# Minibinder interface on a Bacillota HTH LytTR-type domain-containing protein

The binder covered a helix of the target whose aliphatic side chains lay among charged and polar ones, together with a neighbouring patch built around a proline and nearby strands and loops. The target was an HTH LytTR-type domain-containing protein from Bacillota, and the sequence shown may be one domain of it.

Target sequence: MKLIFKTDKNMAAETALIFTHPNEQRIKQQIEIAVQTNGKTITALNALNNRNIQVPIQAILIVESEERMCNLRLTTGEMYLYMKRLKYAEVDFCSNGFIRINNQMIVNIKEVQQFAPTANARIEIILSDGSTYFISRHYIKNFRRALS

Starting minibinder, 71 residues: QSKPSVSFEVDEERRLIIARIILPRLYVNIIRRNLTEAVQRAVGDAAALTFSLRERGVEGEVEVIAEIRFN

This is the structural model for those sequences.
Amino acid sequence: MKLIFKTDKNMAAETALIFTHPNEQRIKQQIEIAVQTNGKTITALNALNNRNIQVPIQAILIVESEERMCNLRLTTGEMYLYMKRLKYAEVDFCSNGFIRINNQMIVNIKEVQQFAPTANARIEIILSDGSTYFISRHYIKNFRRALS
Amino acid sequence: QSKPSVSFEVDEERRLIIARIILPRLYVNIIRRNLTEAVQRAVGDAAALTFSLRERGVEGEVEVIAEIRFN
């Protein structure tokens, strides 16, 4: 915030007037709230340097099964390891807007941009990064519940 | 390091508010979504919001530049 001080000898002593544009104050206040990073994090492993990193859960696009653990793919394209099998990851992520869509994958519902049914009683989804996946018949009920 | 810093610049001639936000790269898309929602809530269609990114010399940090231009 930039402050400009002016004097006016016609004002009462020990008084000051402060004028701000209403849109400037409302916008700045909303921006200051919006940039707060108070969300939940999880610990993941960077396989390239073998170091642990705290990842905000809402930064994760996809959790995908790989061997005895999961790959986390972030909306920024970065990938980290989650040292649990997919069935346990599903429990860890389910209260944070993640749903299982097939035997290999859990997705962040907030990152689903488009979806449409297919001929084989599946649902095609398009994620925010443009990637396309299918929700298996077994998991469709959970997907529709997450949307409502 | 994990705490974002925010600075503002106002250009009244161009009807522009510029917010510069320094934060960890992992938060970029969360912040973009939050800012889009906040600006829409505050001013709706009265302003257009654009984003740009600037890499910083500190690994894992970026600068998000949010420009809010009023009609």

In the starting design, the binder's strands and first helix shared the target helix, gathering around target Ile27, Ile31, Ala34 and Val35. The beginning of the binder helix reached the second patch, at target Pro56 and Thr75. All structures here were predicted, and all changes in binding were computed from them rather than measured. Each variant was made from the best design so far, called the template, and ranked against it. Edits always refer to the binder.

## The face of the target helix

A42I, toward the end of the binder's first helix, ranked about level with the template and was not kept. Binder Ala42 had rested against target Arg26 and hydrogen-bonded to it through the backbone. Isoleucine spread across target Arg26, Ile27 and Gln30, but the hydrogen bond disappeared, as did the contact between binder Ala38 and target Gln30. The gains and losses may have cancelled.

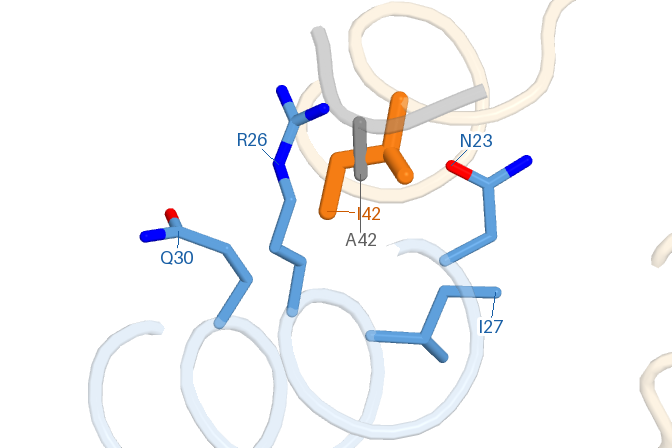
A42I beside target Asn23, Arg26, Ile27 and Gln30, with the old side chain in gray, the new one in orange and target residues in blue. Throughout, dashed lines are the polar contacts of just the one model drawn; the text counts only contacts that most of the models share.

L35V, in the middle of the same helix, ranked higher and became the template. Binder Leu35 had touched target Ile31 and Ala34, whereas valine kept only Ile31. However, binder Val39 now reached target Ile31, and binder Arg41 gained a backbone hydrogen bond to target Arg26. A shorter side chain plausibly let the neighbouring turns of the helix settle against the target.

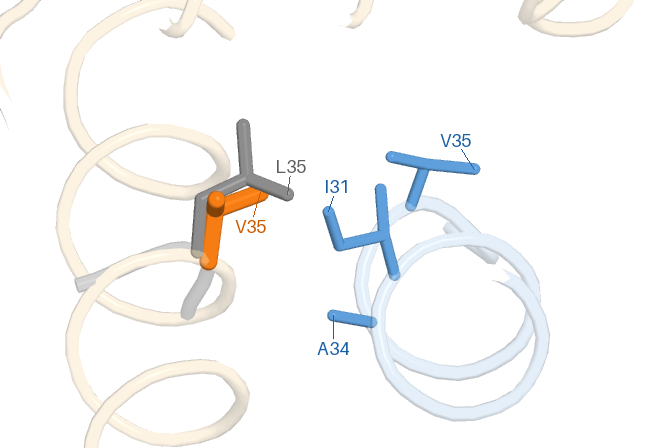
L35V with target Ile31, Ala34 and Val35.

One helical turn along, A38L ranked lower. Binder Ala38 had met only target Gln30, and leucine extended to target Ile33 and Ala34 as well. Binder Ile17 also gained target Ile27. In exchange, binder Val35 lost target Ile31, binder Ala42 lost target Ile27, and the backbone hydrogen bond to target Arg26 broke. The larger residue seemed to act as a wedge, making its own contacts at the expense of its neighbours in the helix.

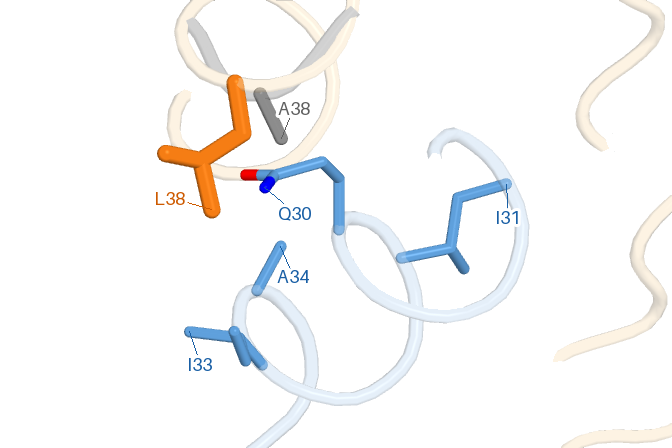
A38L with target Gln30, Ile31, Ile33 and Ala34.

N34Y, also in the first helix, ranked far lower. Binder Asn34 had lain against target Ala34 and hydrogen-bonded to its backbone. With tyrosine, the binder could not be placed reliably, so there were no new contacts to interpret. A short amide can satisfy a backbone group in a tight space, and a bulky aromatic ring probably could neither fit there nor reproduce the bond.

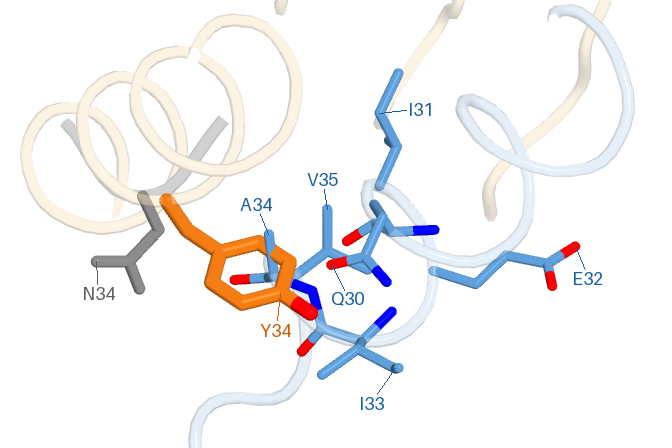
N34Y laid onto the template's pose, with target residues Gln30 through Val35.

## Ile27 and the edge of the target helix

I68N, in the binder's fourth strand, left the ranking about where it was, and the template stayed. Binder Ile68 had made a hydrophobic contact with target Ile27, while the polar asparagine found no consistent partner. The binder was also predicted in a different pose, so the tie was weak evidence that the original interface tolerated a polar residue here.

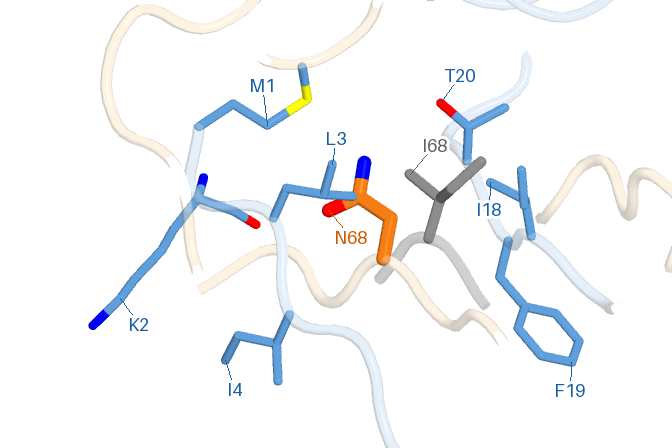
I68N with the earlier binder laid onto the new pose, near target Met1 through Ile4 and Ile18 through Thr20.

R41Q, late in the first helix, also ranked about the same and was set aside. The backbone hydrogen bond between binder Arg41 and target Arg26 was lost, and glutamine made no lasting contact. Elsewhere, binder Glu12 gained a hydrogen bond to the backbone of target Lys2. Either that compensated, or the arginine had contributed little.

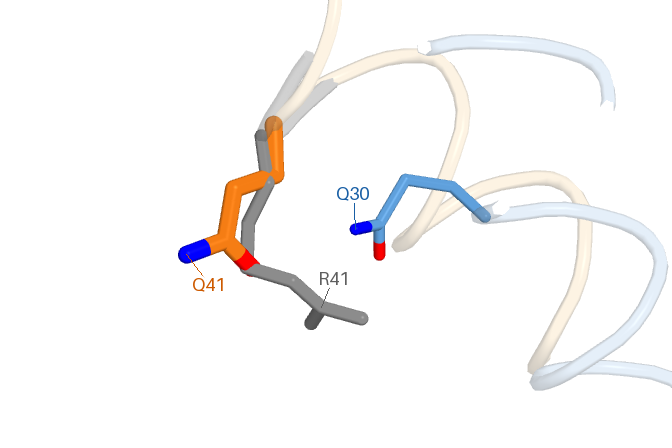
R41Q next to target Gln30.

Back in the fourth strand, I68V ranked neither clearly higher nor lower and was not carried forward. Valine gave up the isoleucine's contact with target Ile27 and only grazed target Ile31. The pose shifted, bringing binder Ile17 onto target Ile27, while binder Arg41 lost its bond to target Arg26 and binder Ala42 left target Arg26 and Ile27. Together with the asparagine variant, this suggested that predicted binding depended little on binder Ile68.

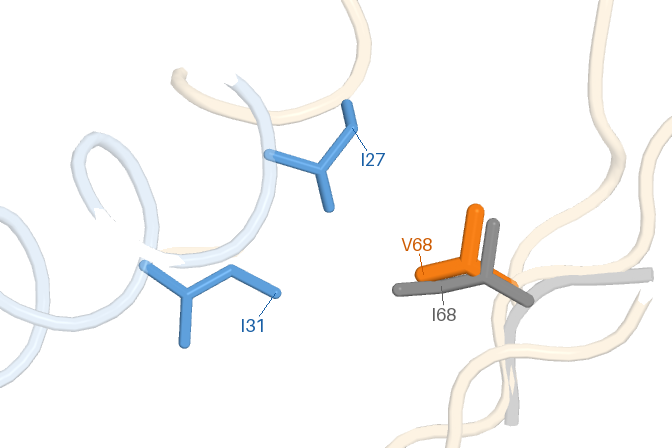
I68V with target Ile27 and Ile31.

S2L/A42I, pairing an edit in the N-terminal loop with one in the first helix, ranked higher, and both entered the template. Binder Ser2 had had no stable partner. Leucine lay against target Thr37, in the loop just past the target helix, and the two backbones formed a hydrogen bond. Binder Gln1 also reached target Asn38. At the other end of the target helix, binder Ile42 added target Asn23 and Gln30 to the alanine's contacts with Arg26 and Ile27, although binder Arg41 lost its backbone bond. Since A42I alone had made no difference, the newly anchored N-terminus was the likelier source of the gain, but that earlier comparison had used a different template.

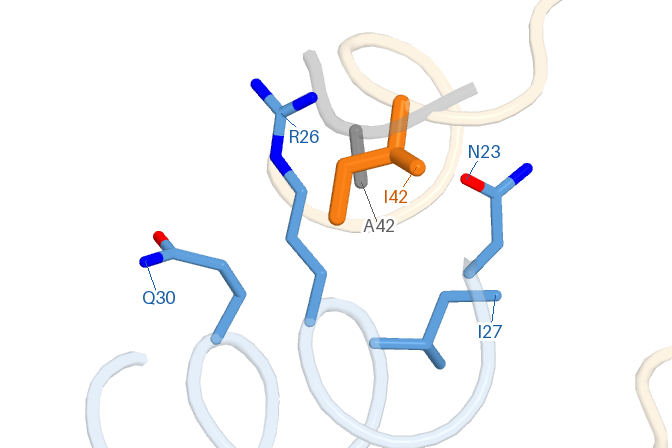
The A42I edit of S2L/A42I, with target Asn23, Arg26, Ile27 and Gln30.

## The patch around Pro56 and Thr75

N29D, early in the binder's first helix, ranked lower. Both asparagine and aspartate touched target Thr75 and hydrogen-bonded to it, so the contacts did not explain the result. One possibility was that the charged carboxylate paid more than the neutral amide for being partly shielded from water.

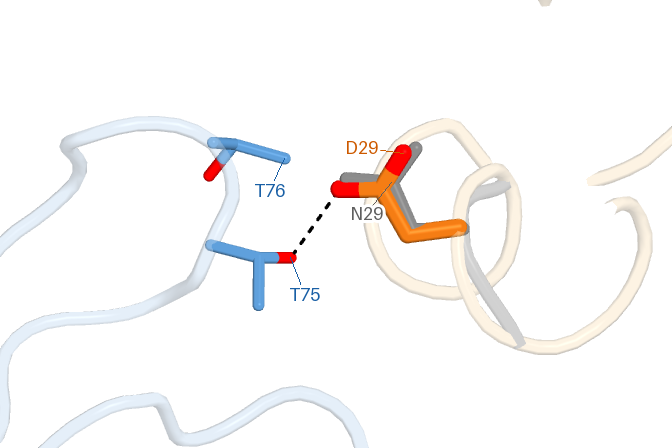
N29D beside target Thr75 and Thr76.

A turn earlier in the helix, L26M ranked higher and was adopted. Binder Leu26 had sat on target Pro56 and Leu74. Methionine kept Pro56 and exchanged Leu74 for target Ile53 and Tyr80. Its longer, unbranched side chain may have followed this hydrophobic surface more closely, and methionine generally sits well against aromatic rings.

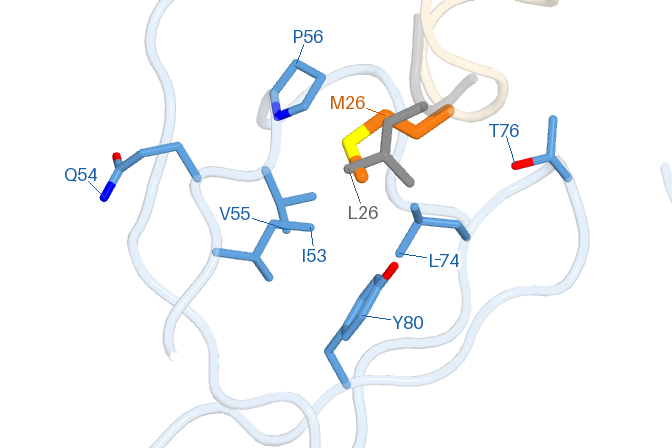
L26M among target Ile53, Pro56, Leu74 and Tyr80.

## The end of the target helix and the following loop

K3T, in the binder's N-terminal loop, made no appreciable difference to the ranking, and lysine stayed. Each side chain only brushed target Gln36. Binder Leu2 and Tyr27 lost their packing against target Thr37, while binder Glu12 no longer sat close to the like charge of target Glu24. Relief of that repulsion may have offset the lost packing.

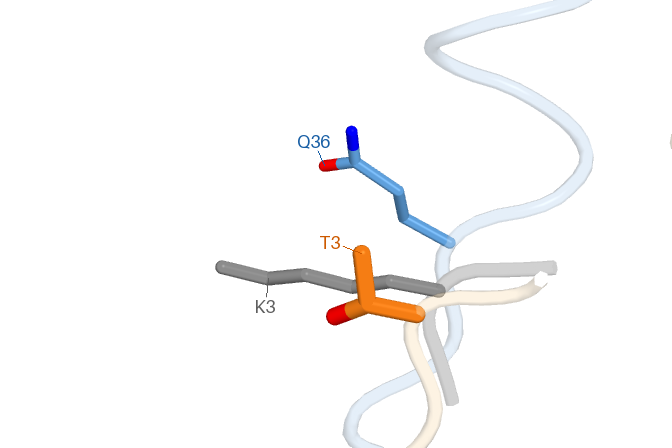
K3T next to target Gln36.

I21V, in the second strand, ranked higher and gave the next template. Binder Ile21 had pressed against target Val35, which valine, shorter by one carbon, scarcely reached. Meanwhile, binder Val6 gained a contact with target Glu32. As with L35V, trimming a hydrophobic side chain appeared to improve the fit around it, even though its own contact diminished.

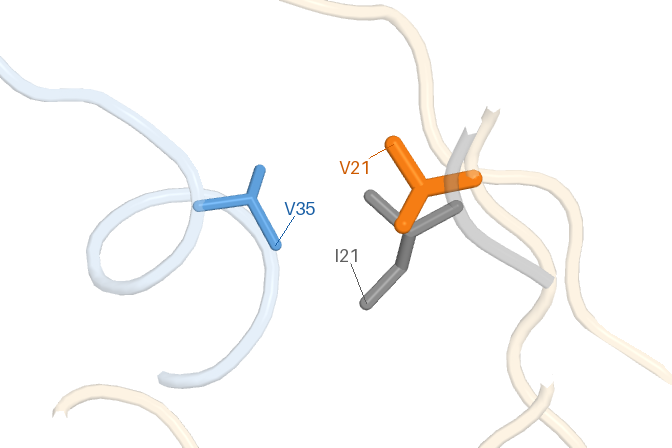
I21V facing target Val35.

L2S, which restored the original residue in the N-terminal loop, ranked lower. The leucine's packing and backbone hydrogen bond with target Thr37 gave way to glancing contacts with target Gln36 and Thr37. Binder Lys3 lost target Gln36 and binder Ile17 lost target Ile27. New contacts from binder Glu12 to target Lys2 and from binder Val21 to target Val35 apparently did not compensate. This variant isolated the benefit of binder Leu2. Serine has the same backbone groups, so the leucine side chain probably held the loop where the bond could form.

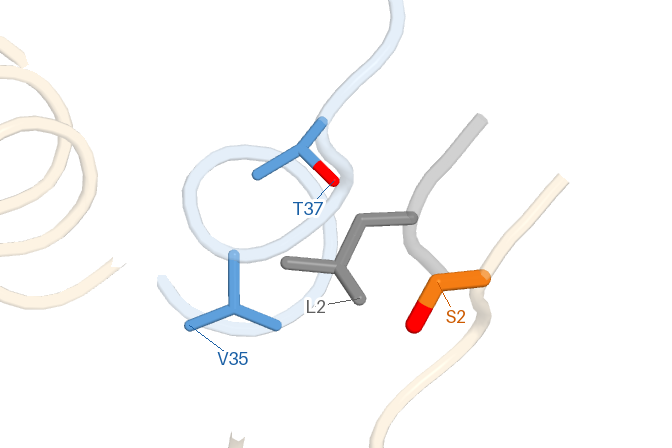
L2S with target Val35 and Thr37.

With V35A/R41Q, both in the first helix, the design ranked far lower. In the template, binder Val35 had made only light contact with target Ile31, Ala34 and Val35, and binder Arg41 with target Gln30. The variant yielded no trustworthy pose. R41Q alone had been harmless on an earlier template, which cast suspicion on V35A, though that edit was never tested separately. Alanine may have been too small to fill the space or support the binder's own core, as the light target contacts hardly explained so large a drop.

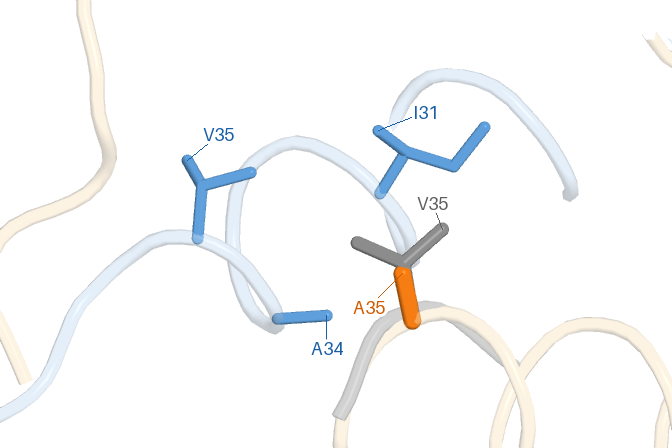
The V35A edit of V35A/R41Q laid onto the template's pose, with target Ile31, Ala34 and Val35.

V21K, in the second strand, ranked far below the template. Where valine had hardly reached target Val35, lysine lay against it and hydrogen-bonded to its backbone. But the pose shifted. Although binder Arg25 gained target Thr76, binder Gln1 left target Asn38, and binder Leu2 lost both its packing and its bond with target Thr37. Accommodating a long, charged side chain at this hydrophobic spot seemed to cost the N-terminal anchor.

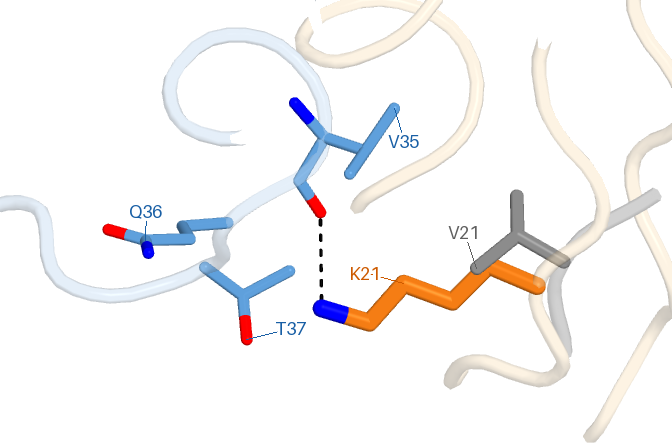
V21K with the earlier binder laid onto the new pose, beside target Val35, Gln36 and Thr37.

## The hydrophobic surfaces at Pro56 and Ile31

M26L/Y27E, at the start of the first helix, ranked far lower. Binder Met26 had covered target Ile53, Pro56 and Tyr80, and binder Tyr27 had spanned target Thr37 and Pro56. No dependable arrangement of the complex emerged for the variant. M26L undid an earlier gain, but leucine had been compatible with this interface in previous templates. Replacing an aromatic ring with a carboxylate beside the proline therefore probably added to the damage, although the pair did not separate the two effects.

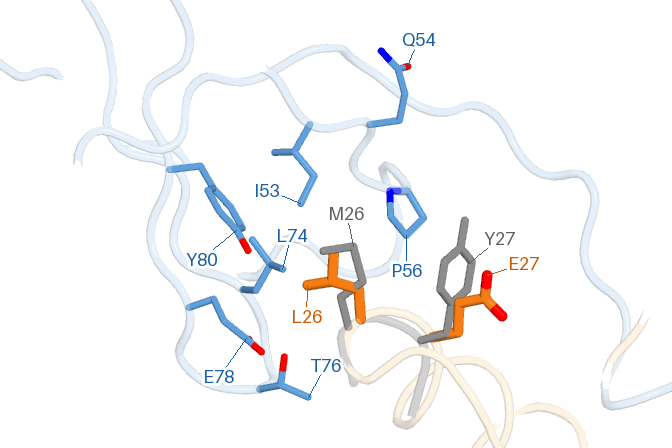
M26L/Y27E laid onto the template's pose, with target Ile53, Pro56, Leu74, Glu78 and Tyr80.

In the first strand, F8T ranked much lower than the template. Binder Phe8 had stretched over target Lys28, Ile31 and Glu32, and threonine reached only Lys28. Binder Ala19 also lost target Ile31, and binder Leu2 lost its packing against target Thr37. Binder Val21 regained target Val35 and binder Glu12 moved away from target Glu24, but these did not rescue the variant. The broad ring likely buried both the target's isoleucine and the aliphatic stems of its charged neighbours, which a small polar residue could not do.

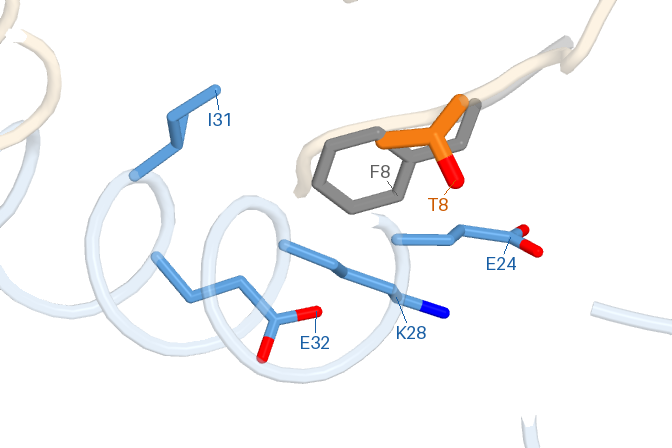
F8T with target Glu24, Lys28, Ile31 and Glu32.

A19M/I42Y, in the second strand and first helix, ranked far lower as well. Methionine touched target Ile31, just as alanine had. Tyrosine kept the isoleucine's contacts with target Arg26 and Gln30 but lost target Ile27. Binder Ile17 and Phe70 also left that residue, and binder Val39 left target Ile31. The added bulk may have propped the binder away from the target helix, but neither edit could be blamed individually.

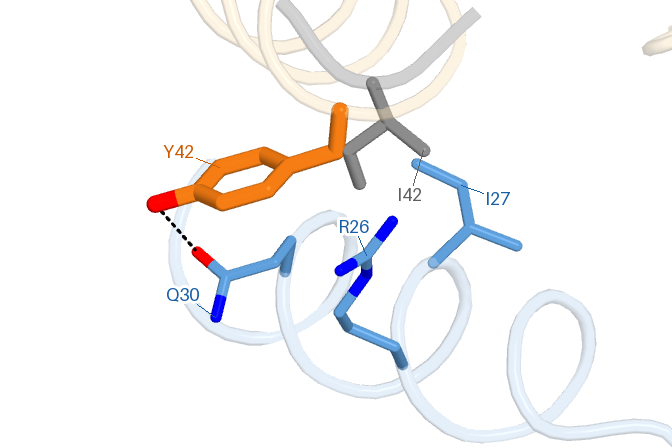
The I42Y edit of A19M/I42Y, with target Arg26, Ile27 and Gln30.

## The whole interface

The best design was the template established by I21V. It carried S2L/I21V/L26M/L35V/A42I, ranked far higher than the starting design and had a confidently predicted interface.

Final sequence: QLKPSVSFEVDEERRLIIARVILPRMYVNIIRRNVTEAVQRIVGDAAALTFSLRERGVEGEVEVIAEIRFN

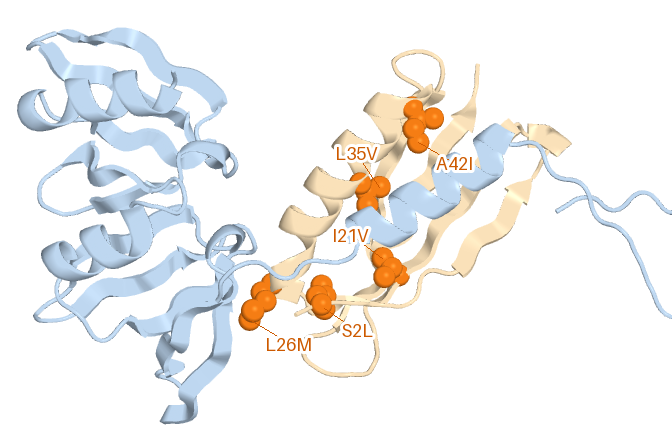
The final complex, with the target in pale blue, the binder in pale orange and the side chains that differ from the start as orange spheres.

The predictions favored a close hydrophobic fit over target Ile27, Ile31 and Val35. On the binder, that meant a broad aromatic ring at position 8, valine at positions 21 and 35, and a small residue at position 38. Alanine remained at binder position 19, while position 42 accepted alanine or isoleucine. Binder Asn34 supplied a compact amide for bonding to the target backbone, and binder Leu2 tied the N-terminus to target Thr37.

Around target Pro56 and Thr75, the predictions favored methionine over leucine at binder position 26 and neutral asparagine over aspartate at position 29, with Tyr27 retained beside them. Binder Ile30 also covered the proline, and binder Arg33 formed a salt bridge with target Glu111, but neither was varied. Binder positions 3, 41 and 68 were indifferent to the single edits tried.

For predicted binding, the changes to avoid were extra bulk at binder positions 34 and 38, or at 19 and 42 together; charge at 21, 29 and probably 27; small polar residues at 2 and 8; and probably shrinking 35 to alanine. Along the target helix, the predictions favored side chains that let their neighbours stay seated over those that merely made more contacts of their own.